User: Here is the target, a macro domain-containing protein from Nocardia, or possibly one domain of it: MAYRAEETGQRGVLQSCYRRCLEVADELGALSLAVPAIATGTYGFPSDQAAGIAIATIRSTPTSVRRIRIVAFDEPTHTALANALNKAESSETRLG

And here is the starting binder, a nanobody: QVQLVETGGGLVQAGGSLRLSCATSGFSSSSVSMGWYRQAPGKERELVASIPVGFIELYADSVKGRFTISRDNAKNTISLEMNSLKPDDTAVYYCNILGGAREPNENWGQGTQVTVSS

The predicted pose of the binder on its target:
């Protein structure tokens, strides 16, 4: 499914995709989940914003999943996800 | 001081497997995000897998389903299990702290050579 800027709730749709993956994993009793990074490059959605949404959604969604593997389709997406994780940990440590 | 020692490389035929190990010292690798990088001749060093603090693992698409990163906090080591190896995986492999706060070229180990023949 392609995500376009013309969808005014693109952030919400992205959040729902990751949240639903975790919900399905919980329904199946899975403790490990592998997901692709949701593709947004065709429509110019910034990859650092997409990465931030992915990480924030995964960290804030209650789940029994103990291991999540995210596959990045290119290096900018991988770097953006890694940076988002790094920032989330730094912010949590700073605030704590 | 920060030290990173990569081991486990070698020559393997396509379809084969290798397990790389990264011994770290001079910092707590369990408190930071760690990654495996590779550099083929004439190419830039690229990140292929990372393991942050927590339960999320990240992989480049080129290695999905074939490589697994893992961490042993008690031994301060990071591993990369590589299966279904391809000639395109031939490179020197390096581990390091994941990039955002420091230059990737600072505190690199010597790396370990992986050569995949057809």
């Amino acid at each position: 499914m392609a995500y376009r800027a013309e969808e005014t709730g693109q952030r919400g749709v992205l959040q729902s995709c990751y949240r639903r993956c975790l919900e399905v994993a919980d329904e199946l009793g899975a403790l490990s989940l592998a997901v692709p990074a949701i593709a947004t490059g065709t429509y110019g959605f910034p990859s650092d914003q997409a990465a931030g949404i992915a990480i924030a959604t995964i960290r804030s969604t209650p789940t029994s999943v103990r291991r999540i593997r995210i596959v990045a389709f290119d290096e900018p997406t991988h770097t953006a996800l890694a940076n988002a994780l790094n920032k989330a940990e730094s912010s949590e440590t700073r605030l704590g | 001081q920060v030290q990173l020692v990569e081991t486990g490389g070698g020559l393997v035929q396509a379809g084969g497997s290798l397990r790389l190990s990264c011994a770290t010292s001079g910092f707590s690798s369990s408190s930071v995000s760690m990654g495996w990088y590779r550099q083929a001749p004439g190419k830039e060093r690229e990140l292929v897998a990372s393991i942050p603090v927590g339960f999320i693992e990240l992989y480049a698409d080129s290695v999905k389903g074939r490589f697994t990163i893992s961490r042993d906090n008690a031994k301060n080591t990071i591993s990369l299990e590589m299966n279904s190896l391809k000639p395109d995986d031939t490179a020197v492999y390096y581990c390091n702290i994941l990039g955002g706060a420091r230059e990737p070229n600072e505190n690199w180990g010597q790396g370990t050579q992986v050569t995949v023949s057809s």

Where do they meet?

Expert: The site spans a target strand, Arg67 to Ala72, and neighbouring helices carrying Ile58 and His78 to Glu89. The binder's CDR2 pairs with the strand through backbone hydrogen bonds and rests hydrophobic side chains against the helices. Numbering is sequential along each chain, rather than following an antibody scheme. All structures and binding effects here are computed predictions, not measurements.

User: What does p.Pro52Leu + p.Tyr59Phe do to the binder?

Expert: It is expected to leave affinity about unchanged, so the starting design remains the current lead. In CDR2, Leu52 meets target Leu85 as proline does. Phe59 preserves the packing on target Arg69 and the backbone bonds to Ile70 and Ala72, suggesting the tyrosine hydroxyl is dispensable. Binder Ser50 loses its hydrogen bond to target His78.

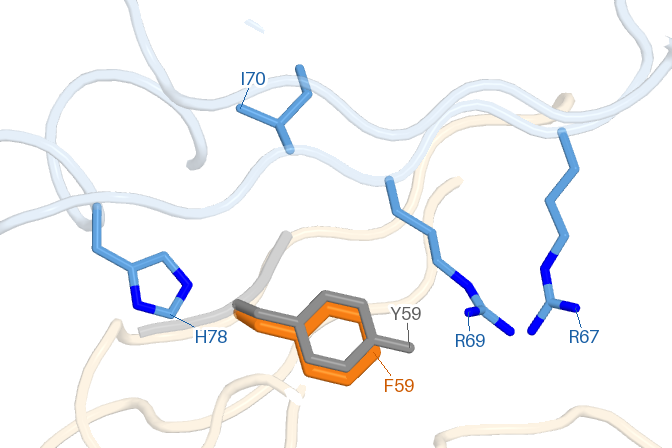
The p.Tyr59Phe edit, old side chain gray and new orange, with target Arg67, Arg69, Ile70 and His78 in blue. Each close-up shows one of several predicted models, with close polar atoms joined by dashes; only those that persist from model to model count as bonds in the text.

User: And p.Ser33Lys + p.Val53Arg + p.Leu58Trp + p.Tyr59Asn?

Expert: This design underperforms badly in silico, with no reliable pose. The original Leu58 nestles among target Ile70, His78, Leu81, Ala82 and Leu85, where tryptophan may be too bulky. The contacts of binder Val53 with target Glu89 are also at stake, so no single edit can be blamed.

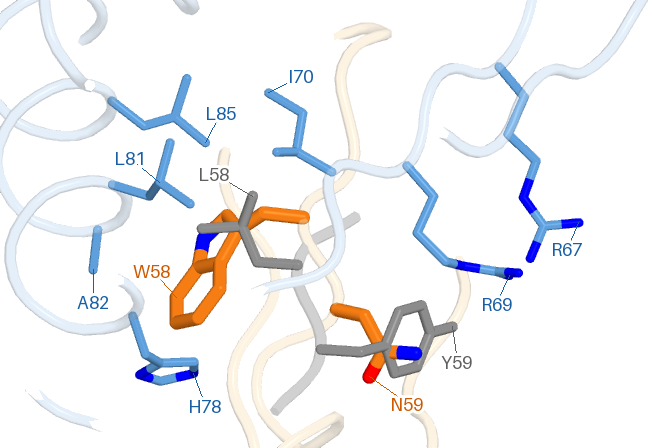
The p.Leu58Trp + p.Tyr59Asn edits near target Arg69, Ile70, His78 and Leu85.

User: What about p.Ala101Thr?

Expert: No real change in affinity is expected, and it is not kept. Neither side chain at this CDR3 position touches the target consistently.

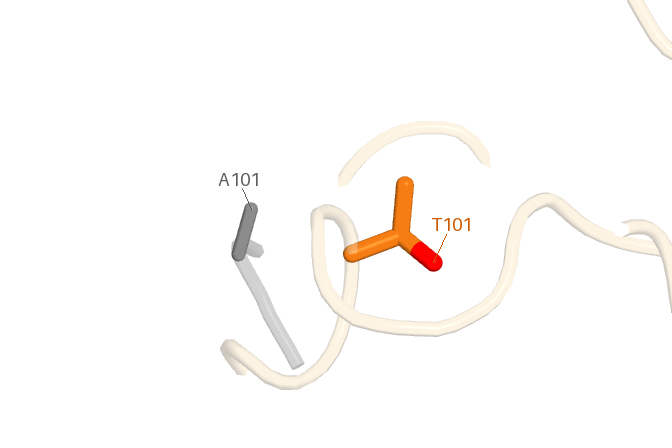
The p.Ala101Thr edit, with the old binder laid onto the new pose and no target residue close enough to draw.

User: How does p.Ile56Gln fare?

Expert: It is predicted to destabilize the complex severely. Ile56, in CDR2, sits against target Ile58, Ile70 and Leu85, and with glutamine no dependable pose emerges. A polar amide probably suits this greasy patch poorly, since it offers few hydrogen-bond partners.

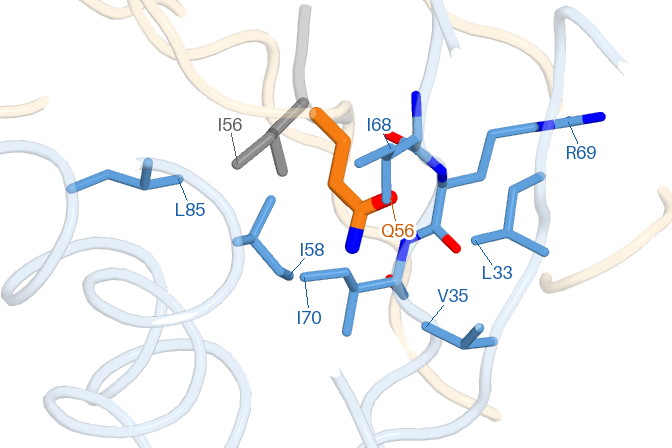
The p.Ile56Gln variant laid onto the earlier pose, near target Ile58, Ile70 and Leu85.

User: What happens with p.Pro52Leu + p.Phe55Ser?

Expert: The pair is expected to reduce affinity, and the pose becomes uncertain. Binder Phe55 normally lies against target Ile58, Arg66 and Ile68 and pairs its backbone with Ile68. Leu52 is tolerated alongside Phe59, so suspicion falls on the serine, though it is not tested alone.

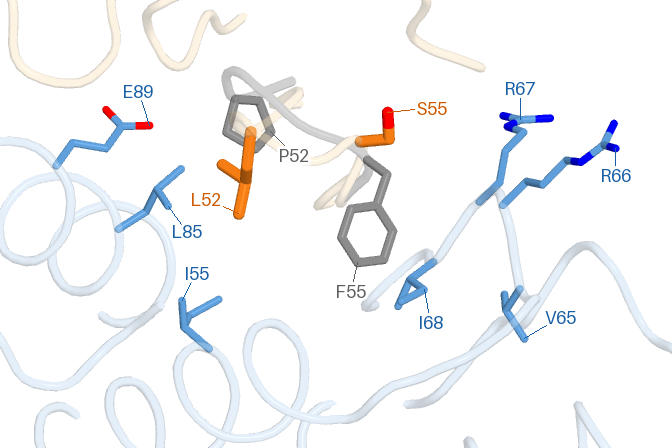
The p.Pro52Leu + p.Phe55Ser edits near target Arg66, Ile68, Leu85 and Glu89.

User: And p.Ser33Thr + p.Ala101Ser?

Expert: This design outperforms in silico and becomes the current lead. In CDR1, Ser33 only grazes target Glu89, whereas Thr33 hydrogen-bonds to it. Ser101 makes no lasting contact, so threonine is the likelier contributor, perhaps because its branch steadies the hydroxyl, but the edits are not separated.

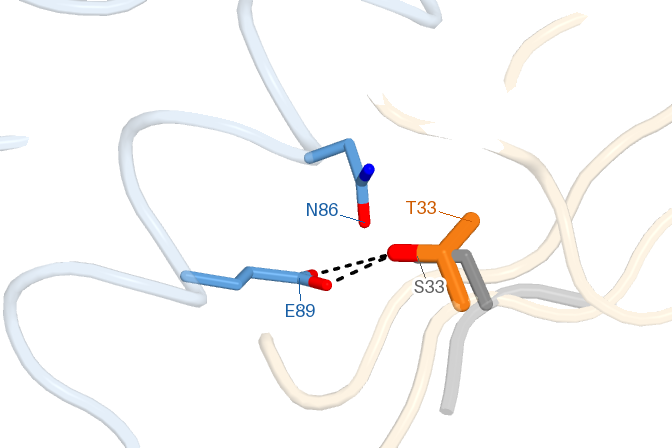
The p.Ser33Thr edit beside target Asn86 and Glu89.

User: What does p.Pro52Gly do?

Expert: It is expected to enhance affinity greatly, and is carried into the current lead. Proline packs against target Leu85, while glycine just brushes Leu85 and Glu89, and binder Ile56 loses contact with target Ile70. Those losses don't explain the gain. Possibly glycine's small size and flexibility let CDR2 settle more comfortably.

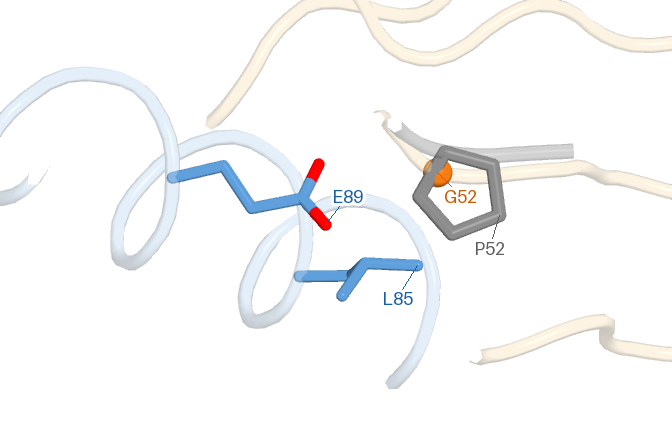
The p.Pro52Gly edit beside target Leu85 and Glu89.

User: How about p.Ile56Arg?

Expert: It is expected to hurt greatly, and yields no trustworthy pose. In the current lead, binder Ile56 touches target Ile55, Ile58 and Leu85. Burying a charge among those hydrophobic side chains is probably costly.

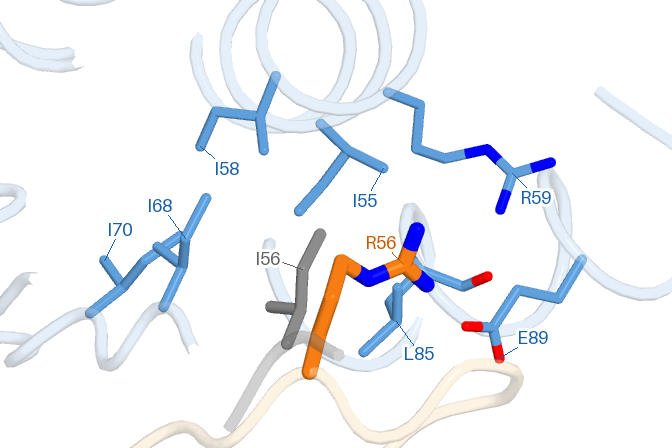
The p.Ile56Arg variant laid onto the earlier pose, near target Ile55, Ile58 and Leu85.

User: And p.Tyr59Asn + p.Gly99Ala?

Expert: A large drop in affinity is expected, which the contacts don't explain. Asn59 retains the backbone bonds and the contact with target Arg69, and adds Val71. Binder Glu57 and Thr68 even gain polar bonds to Arg69, while Ala99, like glycine, skims target Asn83 and Asn86. An aromatic ring may support Arg69 better than a small amide, but that is an inference.

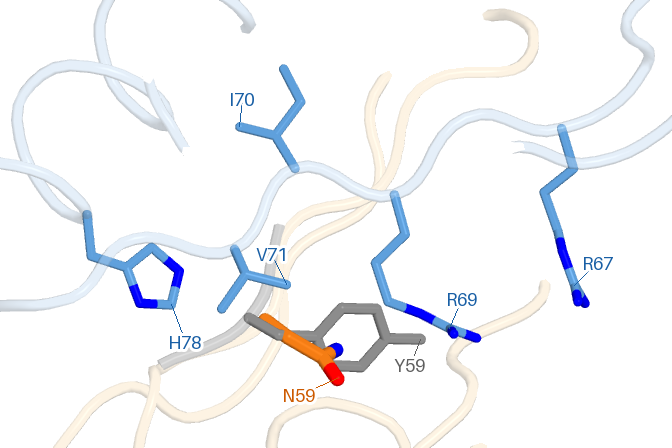
The p.Tyr59Asn edit near target Arg69, Ile70 and Val71.

User: What of p.Thr33Ile + p.Tyr59Lys?

Expert: Together they are predicted to destabilize the complex strongly, leaving no credible pose. In the current lead, Thr33 rests on target Asn86, with a backbone hydrogen bond to it. Isoleucine removes the hydroxyl there, and lysine brings a positive charge near target Arg69. Either could be responsible.

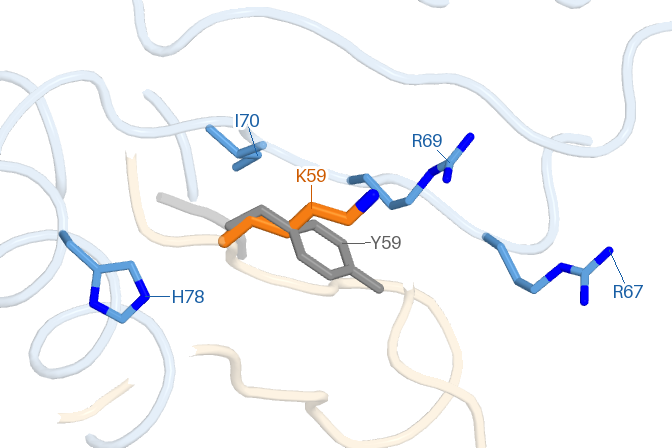
The p.Tyr59Lys edit near target Arg67, Arg69 and Ile70.

User: What does p.Gly99Ser do?

Expert: It performs on a par with the current lead in silico and is not adopted here. Both residues make only glancing contact from CDR3 with target Asn83 and Asn86.

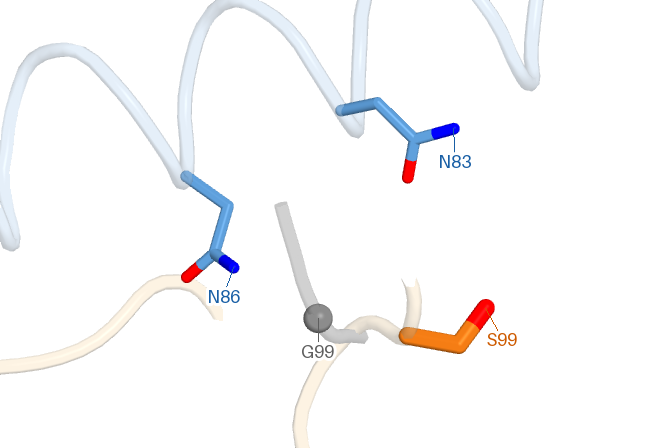
The p.Gly99Ser edit near target Asn83 and Asn86.

User: And p.Ser29Phe?

Expert: It is expected neither to help nor to hurt, so the current lead stands. This CDR1 position has no steady hold on the target, even with a large ring.

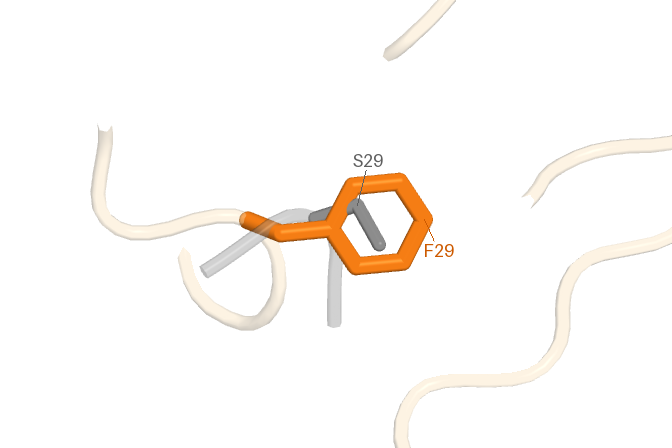
The p.Ser29Phe edit, with no target residue close enough to draw.

User: How does p.Ile56Val + p.Gly100Phe compare?

Expert: It underperforms in silico. Binder Val56 still reaches target Leu85 but loses Ile55 and Ile58, suggesting that reach matters as well as hydrophobicity. In CDR3, Phe100 trades glycine's backbone bond to target Asn83 for packing on Ser90. Both changes could contribute.

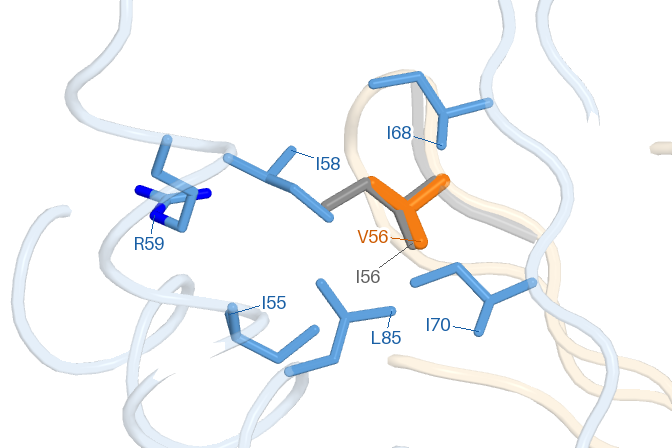
The p.Ile56Val edit near target Ile55, Ile58 and Leu85.

User: What about p.Val32Ala + p.Gly52Pro + p.Ile56Met + p.Ser101Ala?

Expert: The combination is expected to reduce affinity sharply, and the binder cannot be placed with confidence. Restoring Pro52 undoes a large predicted gain, and flexible methionine may fit against target Ile55, Ile58 and Leu85 less well than isoleucine. Binder Val32 and Ser101 have little or no target contact to lose, though individual effects remain unresolved.

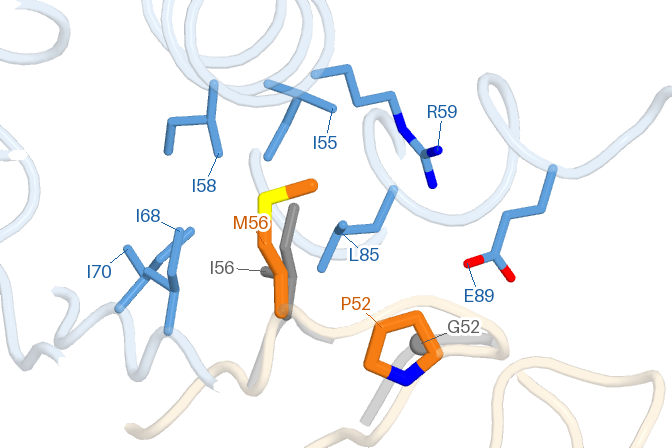
The p.Gly52Pro + p.Ile56Met edits near target Ile55, Ile58, Leu85 and Glu89.

User: And p.Val53Gly + p.Ile56Thr + p.Tyr59Arg + p.Gly99Tyr?

Expert: This set is expected to hurt badly, with no convincing pose. It removes the binder side chain lying on target Glu89, puts a hydroxyl into the hydrophobic patch, sets an arginine beside target Arg69 and adds bulk near Asn83 and Asn86. Any of these might matter.

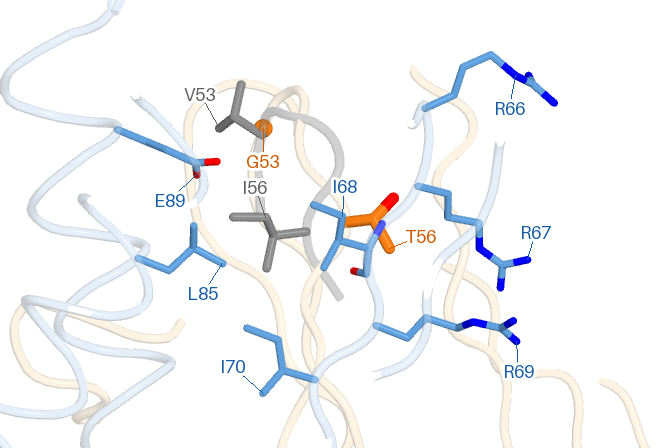
The variant's p.Val53Gly + p.Ile56Thr edits laid onto the earlier pose, near target Ile68, Ile70, Leu85 and Glu89.

User: What does p.Thr33Trp do?

Expert: It underperforms by a wide margin in silico. Tryptophan leans on target Leu85 and Glu89, and binder Ile56 regains target Ile70, but threonine's packing and backbone bond with target Asn86 disappear. The large ring probably disturbs a close fit against this helix.

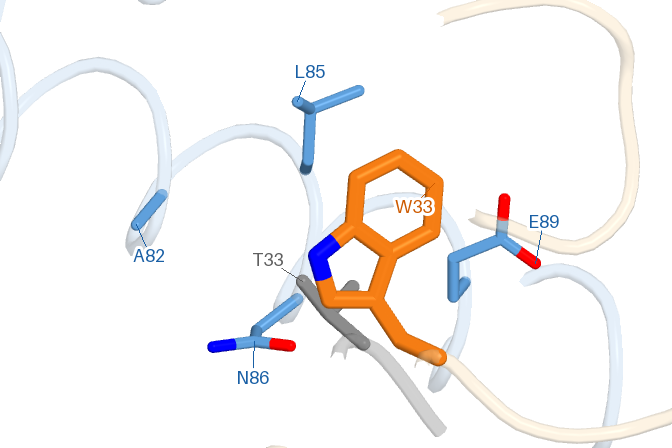
The p.Thr33Trp edit near target Leu85, Asn86 and Glu89.

User: How about p.Gly54Thr + p.Leu98Ile + p.Gly99Ser + p.Glu106Asp?

Expert: These edits are predicted to stabilize the complex, and all four enter the current lead. In CDR2, Thr54 hydrogen-bonds to target Glu89, where glycine can offer only its backbone. In CDR3, Ile98 keeps leucine's packing on target Ala82 and adds a backbone bond to Asn86. Ser99 and Asp106 make no steady contact, and binder Phe55 leaves target Arg66. Thr54 and Ile98 are plausible contributors, but neither is isolated.

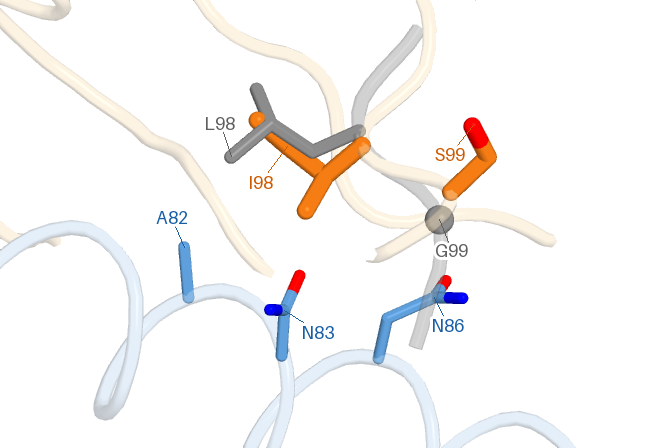
The p.Leu98Ile + p.Gly99Ser edits near target Ala82, Asn83 and Asn86.

User: And p.Gly100Asp?

Expert: Affinity is expected to stay much the same, and it is not kept. Aspartate, like glycine in this lead, only brushes target Asn83, so its charge apparently adds little.

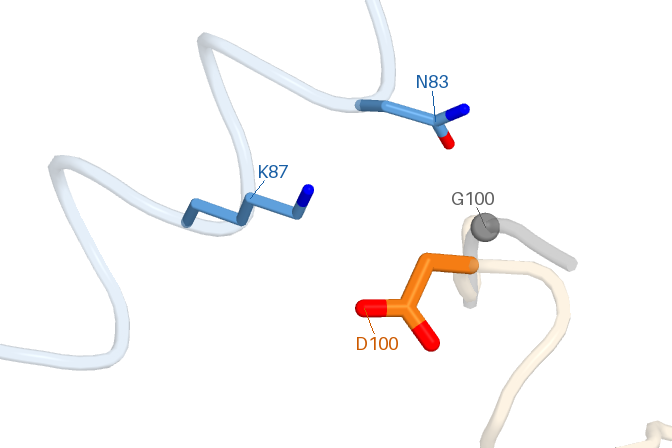
The p.Gly100Asp edit near target Asn83 and Lys87.

User: What about p.Phe55Gly + p.Gly100Pro?

Expert: The design roughly ties in silico, leaving the current lead in place. Gly55 loses the packing on target Ile58 and Ile68 and the backbone bond to Ile68, and binder Ile56 also loses target Ile58. Pro100 still just grazes target Asn83. The contacts don't explain this tolerance, but the ring at binder position 55 appears dispensable in this background.

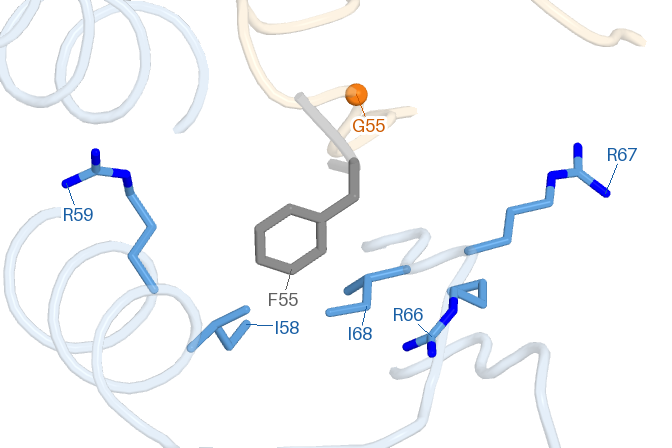
The p.Phe55Gly edit near target Ile58, Arg66 and Ile68.

User: Which design is best overall?

Expert: The one carrying p.Ser33Thr + p.Pro52Gly + p.Gly54Thr + p.Leu98Ile + p.Gly99Ser + p.Ala101Ser + p.Glu106Asp. It far outperforms the start in silico, with a confidently predicted interface. Its sequence is: QVQLVETGGGLVQAGGSLRLSCATSGFSSSSVTMGWYRQAPGKERELVASIGVTFIELYADSVKGRFTISRDNAKNTISLEMNSLKPDDTAVYYCNIISGSREPNDNWGQGTQVTVSS

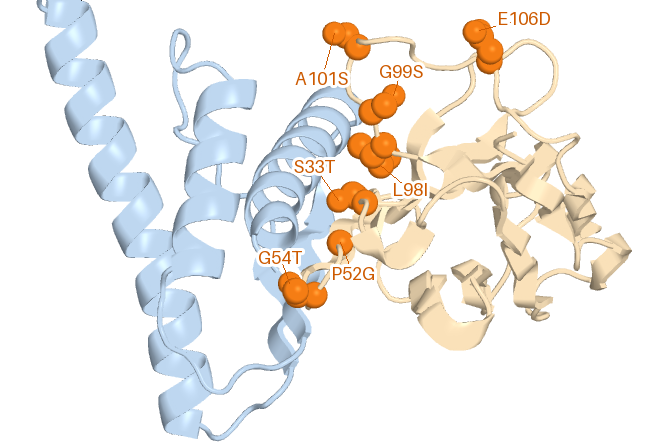
The final complex, target pale blue and binder pale orange, with side chains that differ from the start as orange spheres.

User: So what does this target want from a binder?

Expert: The predictions favor a binder whose positions 55, 57, 59 and 61 pair backbone to backbone with target Ile68, Ile70 and Ala72. Along that strand, binder Glu57 supplies an acid for target Arg67, and an aromatic residue at 59 lies against target Arg69. Binder Ile56 and Leu58 provide medium-sized hydrophobic side chains for the surface around target Ile58, Ile70 and Leu85.

Against the helix, they favor glycine at binder position 52, the clearest single gain. The best design also has small hydroxyl-bearing threonines at 33 and 54 for target Asn86 and Glu89, and Ile98 on target Ala82. Binder positions 29 and 101 offer little direct contact to build on.

The predictions argue against polar or charged residues at binder position 56 and a bulky ring at 33. Less certainly, since those edits come in combinations, they also disfavor shortening Ile56, enlarging Leu58 or giving up the aromatic ring at 59.